# Antibody substitutions against the acidic face of citrate lyase acyl carrier protein

The surface covered by this antibody Fv is a glutamate-rich helical stretch, bordered by a strand and nearby loops, on the citrate lyase acyl carrier protein from Bacillota. All structures and binding effects described here were computed, and none was tested experimentally.

Target sequence: MKLIRNGTCGSLQSNDCLVKVSKNSSNENKIIIESIVKEEFGEEIQEVIVNKLNELDIESCIVEIEDKGALNFTISARVETAIRRAI

Starting design: VH: QVQLQQSGAELVKPGASVKLSCTPSGFTITDASMQWVKQRPEQGLEWIGRISLKFDNIKYDPKFQGKATITADTSSNTAYLQLSSLTSEDTAVYYCASVNLLEARGRAMNYWGQGTTVTVSS VL: DIEMTQSPSSLGVSVGEKVTMSCKSSQNLVSSRSGKNYLAWYQQKPGQSPKLLIYWASTRASGVPDRFTGTGSGTDFTLTISSVKAEDLAVYYCQQTLSYPFTFGAGTKLELK

Structure prediction before any mutation:
Amino acid sequence: MKLIRNGTCGSLQSNDCLVKVSKNSSNENKIIIESIVKEEFGEEIQEVIVNKLNELDIESCIVEIEDKGALNFTISARVETAIRRAI
Amino acid sequence: QVQLQQSGAELVKPGASVKLSCTPSGFTITDASMQWVKQRPEQGLEWIGRISLKFDNIKYDPKFQGKATITADTSSNTAYLQLSSLTSEDTAVYYCASVNLLEARGRAMNYWGQGTTVTVSS
Amino acid sequence: DIEMTQSPSSLGVSVGEKVTMSCKSSQNLVSSRSGKNYLAWYQQKPGQSPKLLIYWASTRASGVPDRFTGTGSGTDFTLTISSVKAEDLAVYYCQQTLSYPFTFGAGTKLELK
Repeated sequence: MKLIRNGTCGSLQSNDCLVKVSKNSSNENKIIIESIVKEEFGEEIQEVIVNKLNELDIESCIVEIEDKGALNFTISARVETAIRRAI
Repeated sequence: QVQLQQSGAELVKPGASVKLSCTPSGFTITDASMQWVKQRPEQGLEWIGRISLKFDNIKYDPKFQGKATITADTSSNTAYLQLSSLTSEDTAVYYCASVNLLEARGRAMNYWGQGTTVTVSS
Repeated sequence: DIEMTQSPSSLGVSVGEKVTMSCKSSQNLVSSRSGKNYLAWYQQKPGQSPKLLIYWASTRASGVPDRFTGTGSGTDFTLTISSVKAEDLAVYYCQQTLSYPFTFGAGTKLELK
């Protein structure tokens, strides 16, 4: 699937995350993570996002996430909704 | 095509230090977790540690604290393993391996270098 | 540290036989953040670097033949080769990647009878 517009989901409230997705000019995904737990859990957050993109068959997008301590299933759901709003 | 090119064999004396290098082709080290693994002659694999530049995070097995120092240089796209105060127990093959952060594989090491033999002899 | 115990240490097999080898962890390898088992299997042939076979306990890496199957969850894991070929003669290592340090098992050596 390819993005045809920007998509957003989530909030900056505690235990939530704000996800923005947009088109990437290159043929790969780019994931930009800001998180209050970035140093310790950044790699796991990245893996959650990559898993969701693979599940949705997204090969080229920019995902920007600002995480305020969201659980992995919350991150996954926000990414999915943002992508679905962009396709 | 992904390859991890490691530096050549080292013959060193006890007490010296050595610095091994690992240069990937086909990806940048900022998109990877670059890891180091030790294998003594006819022995199993020992995880030494790893560096993840994207998350500013370096981790070591406690057994290698003080022995091993892992660094990386983004301008040369190269990761390094420095071994200090060498003893005969440091004689081994040292592999670099990578976890590509753009490929969700449960942090499994999908790409491996050819290994660098370090021989510590008196 | 999570300890990884592999058994047996070696196996003698004939071409075409089914083989099973065990890997047990001292702690549950299911990630609370992803729900996946952080267990990998590697094959190392003589004189070669290790090669990834299986990740997430049961997912085959690209290019790995169907005869290799990973199963198990939690603390008990199994690698099965459904019909051994001569090219499968190697040492097989499991590794946990849940928590640092990412420890390996001691390996299972597969030898031809």

Heavy and light chain residues carry the prefixes H: and L:, while target residues have none. Numbering is sequential along each chain. Each round was built on the running best and compared with it.

## Round 1: H:G106S

H:Gly106, in CDR-H3, hydrogen-bonded to Glu47 through its backbone. Serine was predicted to be harmless, and the starting design remained the running best.

The bond survived, as a main-chain interaction often can when a side chain changes. H:Leu101 lost its packing on Gln46, and H:Ala104 its packing on Glu47 and Val50, at no apparent net cost.

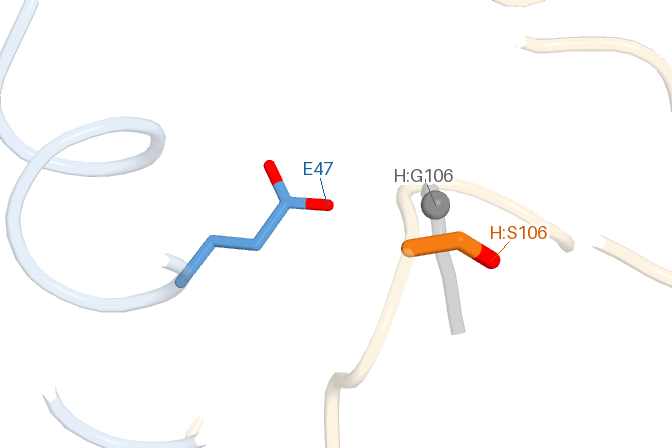
H:G106S beside Glu47, with the old side chain gray, the new one orange and target residues blue, as in all the close-ups. Here and below, any dashes link polar atoms that lie close in one sampled model; the description keeps to bonds found in a majority of the models.

## Round 2: L:R33G

L:Arg33, in CDR-L1, packed against Phe41, Glu44 and Asn72, formed a salt bridge with Glu44 and hydrogen-bonded to Asn72. The calculation was indifferent to replacing it with glycine, so the arginine stayed.

Glycine only grazed Asn72. Elsewhere, H:Arg107 gained a salt bridge to Glu47 and CDR-H2 packed more extensively, which may have compensated. A well-connected residue was not necessarily an essential one.

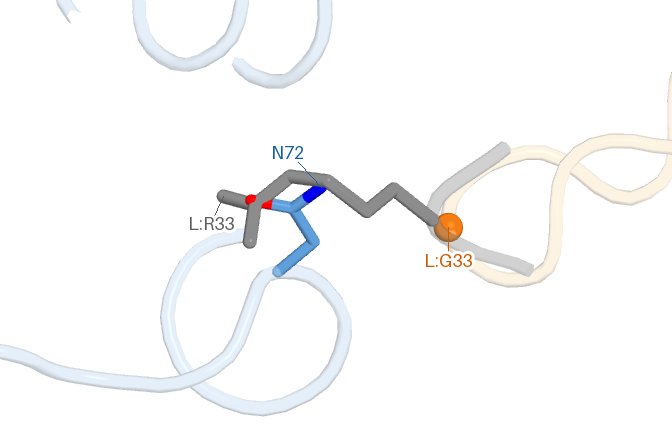
L:R33G near Asn72, with the old binder laid onto the new pose.

## Round 3: H:L102Y

H:Leu102, in CDR-H3, made only glancing contact with Asn29, Gln46 and Val50. Tyrosine was expected to enhance affinity greatly, and this design became the running best.

The tyrosine packed on Lys30 and Ile31 and hydrogen-bonded to the Ile31 backbone. Its longer reach probably let it engage the strand beside the helix, with a ring for packing and a hydroxyl suited to an exposed peptide group.

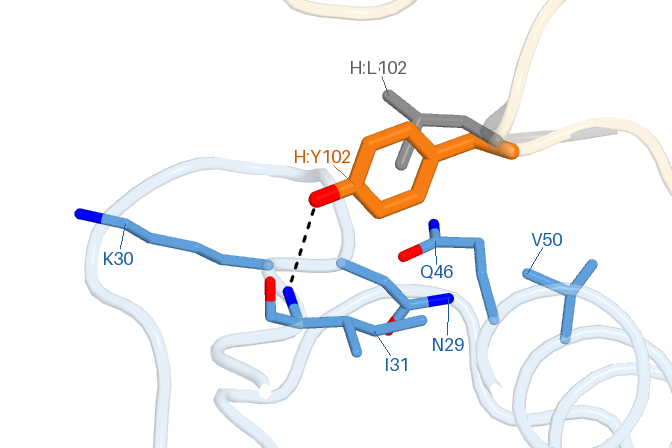
H:L102Y with Asn29, Lys30, Ile31, Gln46 and Val50.

## Round 4: H:F55H

H:Phe55, in CDR-H2, lay against Ile33, Lys38, Gly42 and Glu43. Histidine brought a large predicted loss and was discarded.

The smaller ring retained Lys38 and Glu43 but no longer packed on Ile33 or Gly42, and H:Lys54 traded its hydrogen bond to Gln46 for packing. Histidine apparently gave up nonpolar contact without finding a polar partner in return.

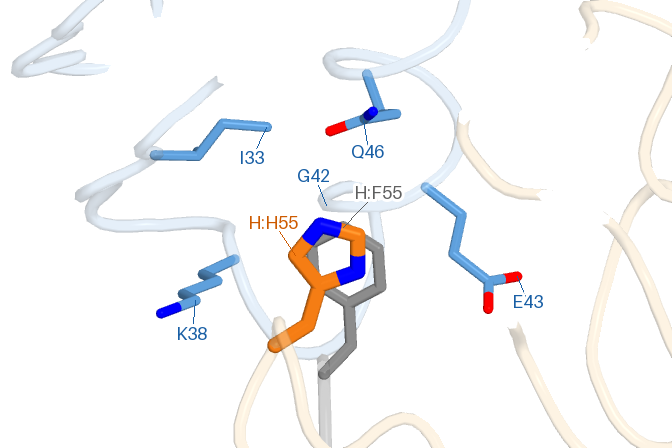
H:F55H with Ile33, Lys38, Gly42, Glu43 and Gln46.

## Round 5: H:R50H

H:Arg50, in CDR-H2, formed a salt bridge with Glu43. With histidine there, the predicted effect was neutral, and the running best was unchanged.

Histidine scarcely reached Glu43. The glutamate had other polar partners, which may explain why this bridge was dispensable.

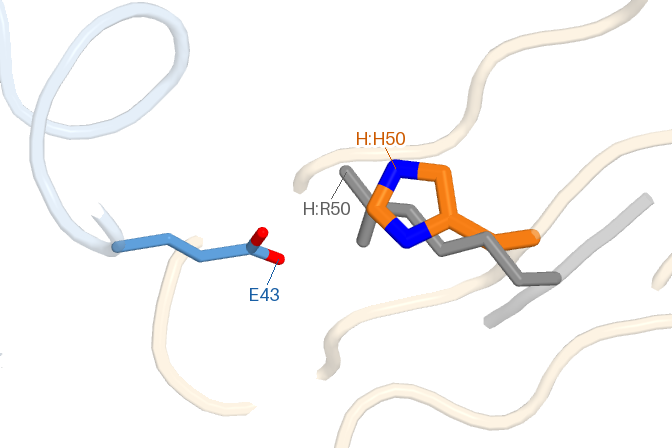
H:R50H next to Glu43.

## Round 6: H:S52W

H:Ser52, also in CDR-H2, hydrogen-bonded to Glu43. Tryptophan was strongly disfavored by the calculation, so serine was kept.

The indole packed on Gly42, Glu43 and Gln46 without that bond. H:Arg107 gained a salt bridge to Glu43, but H:Leu101 and H:Ala104 lost packing on Glu43 and Glu47, respectively. A bulky ring probably crowded the polar pocket around Glu43.

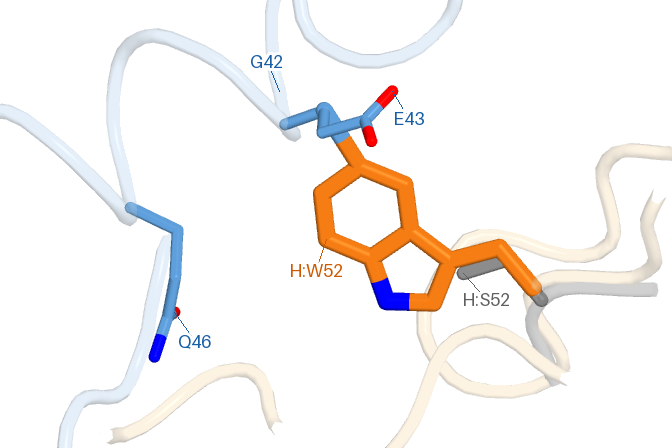
H:S52W with Gly42, Glu43 and Gln46.

## Round 7: H:F55Q/H:N110S

H:Phe55 still rested on Ile33, Lys38, Gly42 and Glu43, whereas H:Asn110, in CDR-H3, had no consistent target contact. The pair gave a predicted gain, and both substitutions entered the running best.

H:Gln55 packed on Gly42 and Glu43 and hydrogen-bonded to the Lys38 backbone, while H:Ser110 stayed clear of the target. H:Lys54 gained a backbone bond to Lys38, although its bond to Gln46 and that of H:Ser52 to Glu43 disappeared. H:Asp31 also came near the like-charged Glu28.

A flexible amide may have supplied the hydrogen bond that histidine could not. Neither substitution was tried alone, however, so the credit belongs to the pair.

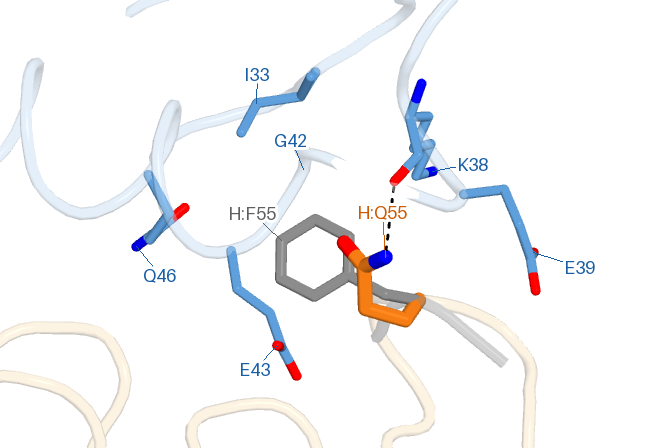
H:F55Q with Ile33, Lys38, Glu39, Gly42, Glu43 and Gln46.

## Round 8: L:S34T

L:Ser34, in CDR-L1, brushed Glu44 and Asn72. Threonine was predicted to be harmful and was not adopted.

It packed on Glu44, and L:Arg33 gained a salt bridge to the same residue. These contacts did not explain the loss.

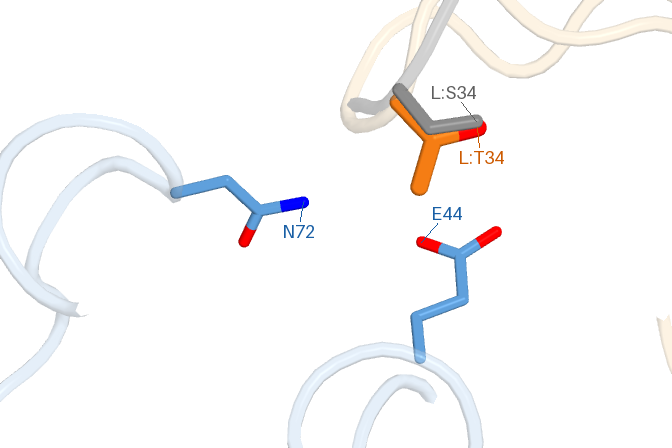
L:S34T with Glu44 and Asn72.

## Round 9: H:A104N/H:R107H

Within CDR-H3, H:Ala104 packed on Glu47 and Val50. H:Arg107 packed on Glu43, formed a salt bridge with it and made a backbone hydrogen bond to Glu47. Together, the substitutions were expected to reduce affinity sharply, and both were dropped.

H:Asn104 kept only the Glu47 contact, and H:His107 only the packing on Glu43. In CDR-H2, hydrogen bonds from H:Lys54 to Lys38 and H:Asn57 to Glu39 also vanished. Removing a positive charge from this acidic face and enlarging the alanine were both plausible causes, which this round could not separate.

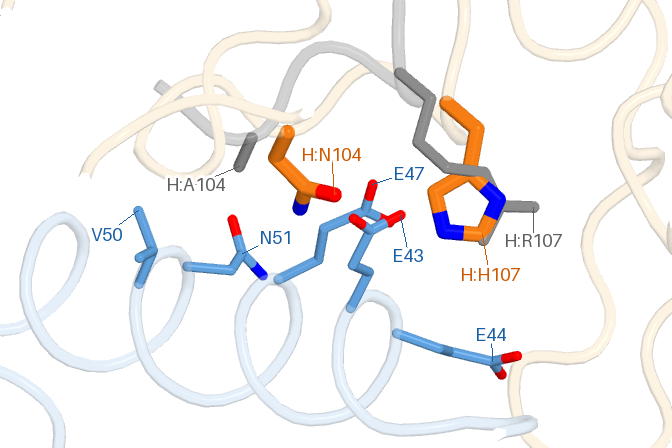
H:A104N/H:R107H with Glu43, Glu44, Glu47, Val50 and Asn51.

## Round 10: H:S33N

H:Ser33, in CDR-H1, had no lasting contact with the target. The predicted effect of asparagine was positive, making this the new running best.

H:Asn33 hydrogen-bonded to Glu43, while H:Lys54 lost its backbone bond to Lys38 and its packing on Gln46. Asparagine seemed just long enough to offer the carboxylate a donor without crowding it.

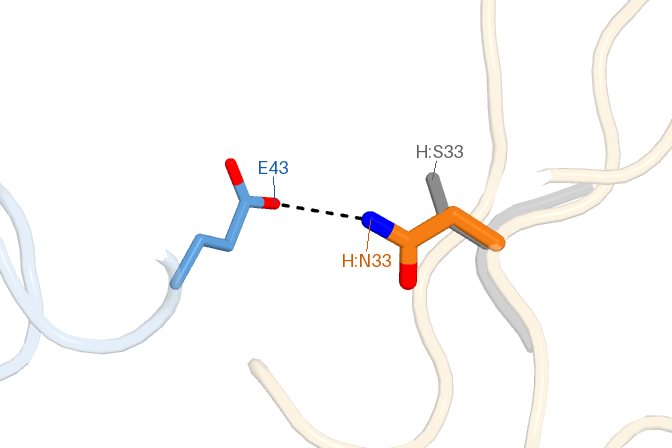
H:S33N beside Glu43.

## Round 11: H:N33S/H:Y102R

H:Asn33 was bonded to Glu43, and H:Tyr102 lay along Lys30 and Ile31, bonded to the latter's backbone. The combination produced a large predicted loss, leaving the running best in place.

Serine again fell short of the target. H:Arg102 left the strand to pack on Glu28 and form a salt bridge with it, and CDR-H3 lost packing on Gln46 and Val50. The shares of the two substitutions were unresolved, but a peripheral salt bridge evidently could not make up for the surrendered contacts.

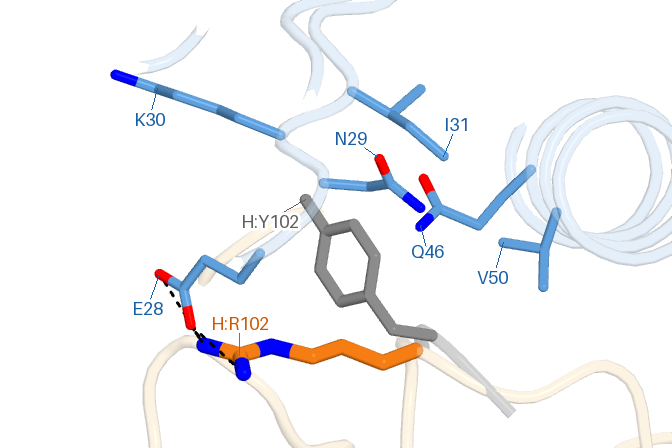
H:Y102R with Glu28, Asn29, Lys30, Ile31, Gln46 and Val50.

## Round 12: H:A104F

H:Ala104 sat against Glu47 and Val50. The calculation weighed heavily against phenylalanine, and alanine was retained.

The ring packed on Glu47 and Asn51. H:Gly106 and H:Arg107 lost their backbone bonds to Glu47, and H:Arg107 its packing on Glu43, though salt bridges appeared from H:Arg107 to Glu47 and L:Arg33 to Glu44. The extra bulk probably shifted CDR-H3 on the helix, a reading also compatible with the asparagine in round 9.

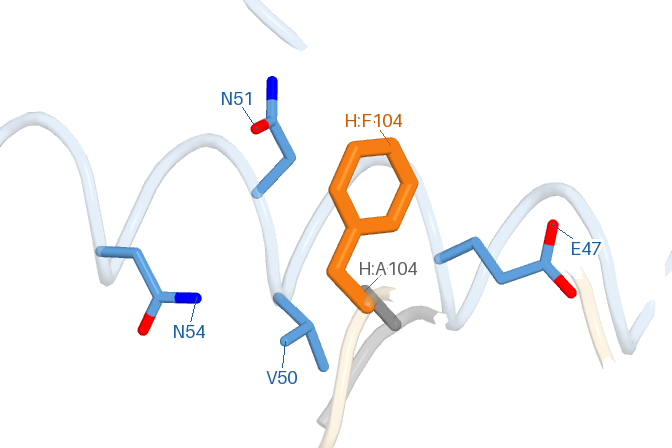
H:A104F with Glu47, Val50, Asn51 and Asn54.

## Round 13: H:N33Y

H:Asn33 supplied a hydrogen bond to Glu43. For tyrosine, the predicted effect was strongly negative, so asparagine stayed.

Tyrosine merely packed on Glu43, while H:Gln55 lost its packing there and H:Asn57 its bond to Glu39. If serine was too short for this position, tyrosine was likely too large.

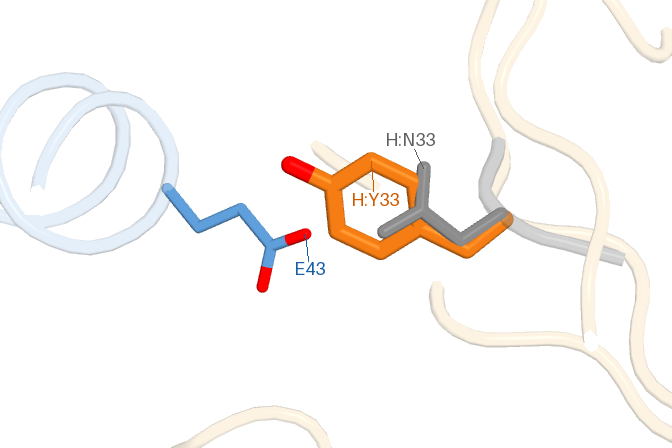
H:N33Y beside Glu43.

## Round 14: L:S31H

L:Ser31, in CDR-L1, hydrogen-bonded to Glu44. Histidine was predicted to be very harmful and was set aside.

It kept a bond to Glu44 and added packing on Phe41 and Glu44, but L:Arg33 lost packing on Glu44 and Asn72 and a hydrogen bond to Asn72. The ring may have distorted the loop. The arginine's lost contacts were an incomplete explanation, since removing that side chain had been tolerated in round 2.

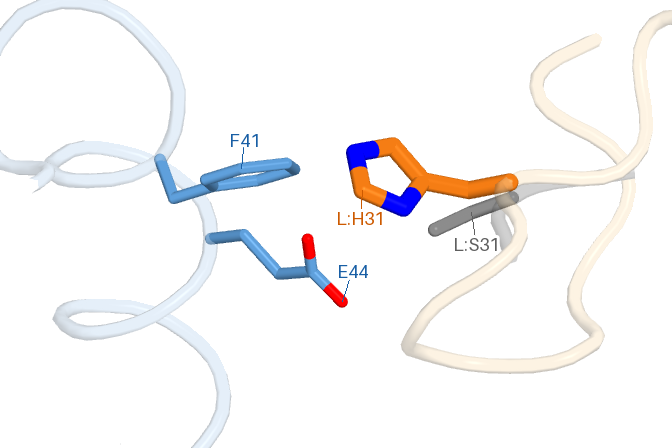
L:S31H with Phe41 and Glu44.

## Round 15: L:W56Y

L:Trp56, in CDR-L2, by now only skimmed Glu47 and Asn51. Tyrosine gave neither a predicted gain nor a loss and was not carried forward.

It hydrogen-bonded to Glu47, but that glutamate already had partners in both chains, so another may have added little.

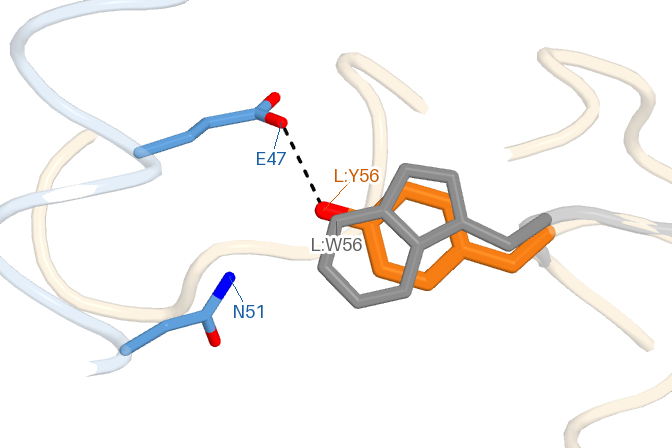
L:W56Y with Glu47 and Asn51.

## The best design and what this target wants

The best design came from round 10 and carried H:S33N/H:F55Q/H:L102Y/H:N110S. Its interface was modeled with confidence, and the calculation favored it by a wide margin over the start.

Final design: VH: QVQLQQSGAELVKPGASVKLSCTPSGFTITDANMQWVKQRPEQGLEWIGRISLKQDNIKYDPKFQGKATITADTSSNTAYLQLSSLTSEDTAVYYCASVNLYEARGRAMSYWGQGTTVTVSS VL: DIEMTQSPSSLGVSVGEKVTMSCKSSQNLVSSRSGKNYLAWYQQKPGQSPKLLIYWASTRASGVPDRFTGTGSGTDFTLTISSVKAEDLAVYYCQQTLSYPFTFGAGTKLELK

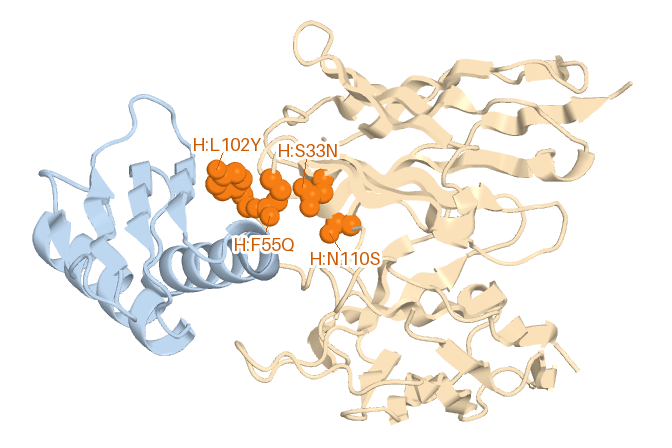
The whole final complex, with the target pale blue, the binder pale orange and side chains that differ from the start as orange spheres.

The predictions favored compact polar groups around the helix's glutamates. Glu43 was met by H:Asn33, H:Arg50, H:Arg107 and L:Tyr100, Glu44 by L:Ser31, and Glu47 by L:Tyr38 and the CDR-H3 backbone. Nearby, H:Asn57 and H:Lys59 engaged Glu39.

The clearest predicted gain came from H:Tyr102, whose ring and hydroxyl suited the strand at Lys30 and Ile31. H:Gln55, bonded to the Lys38 backbone, was favored too, though only tested with H:Ser110. H:Arg50, H:Gly106, L:Arg33 and L:Trp56 each tolerated the alternative tried.

Above all, the predictions favored avoiding bulk close to the helix, keeping a short amide at H:33 and small side chains at H:52, H:104, L:31 and L:34. Rings at the first four of those positions, and histidine at H:55, all brought large predicted losses, even when they made new contacts.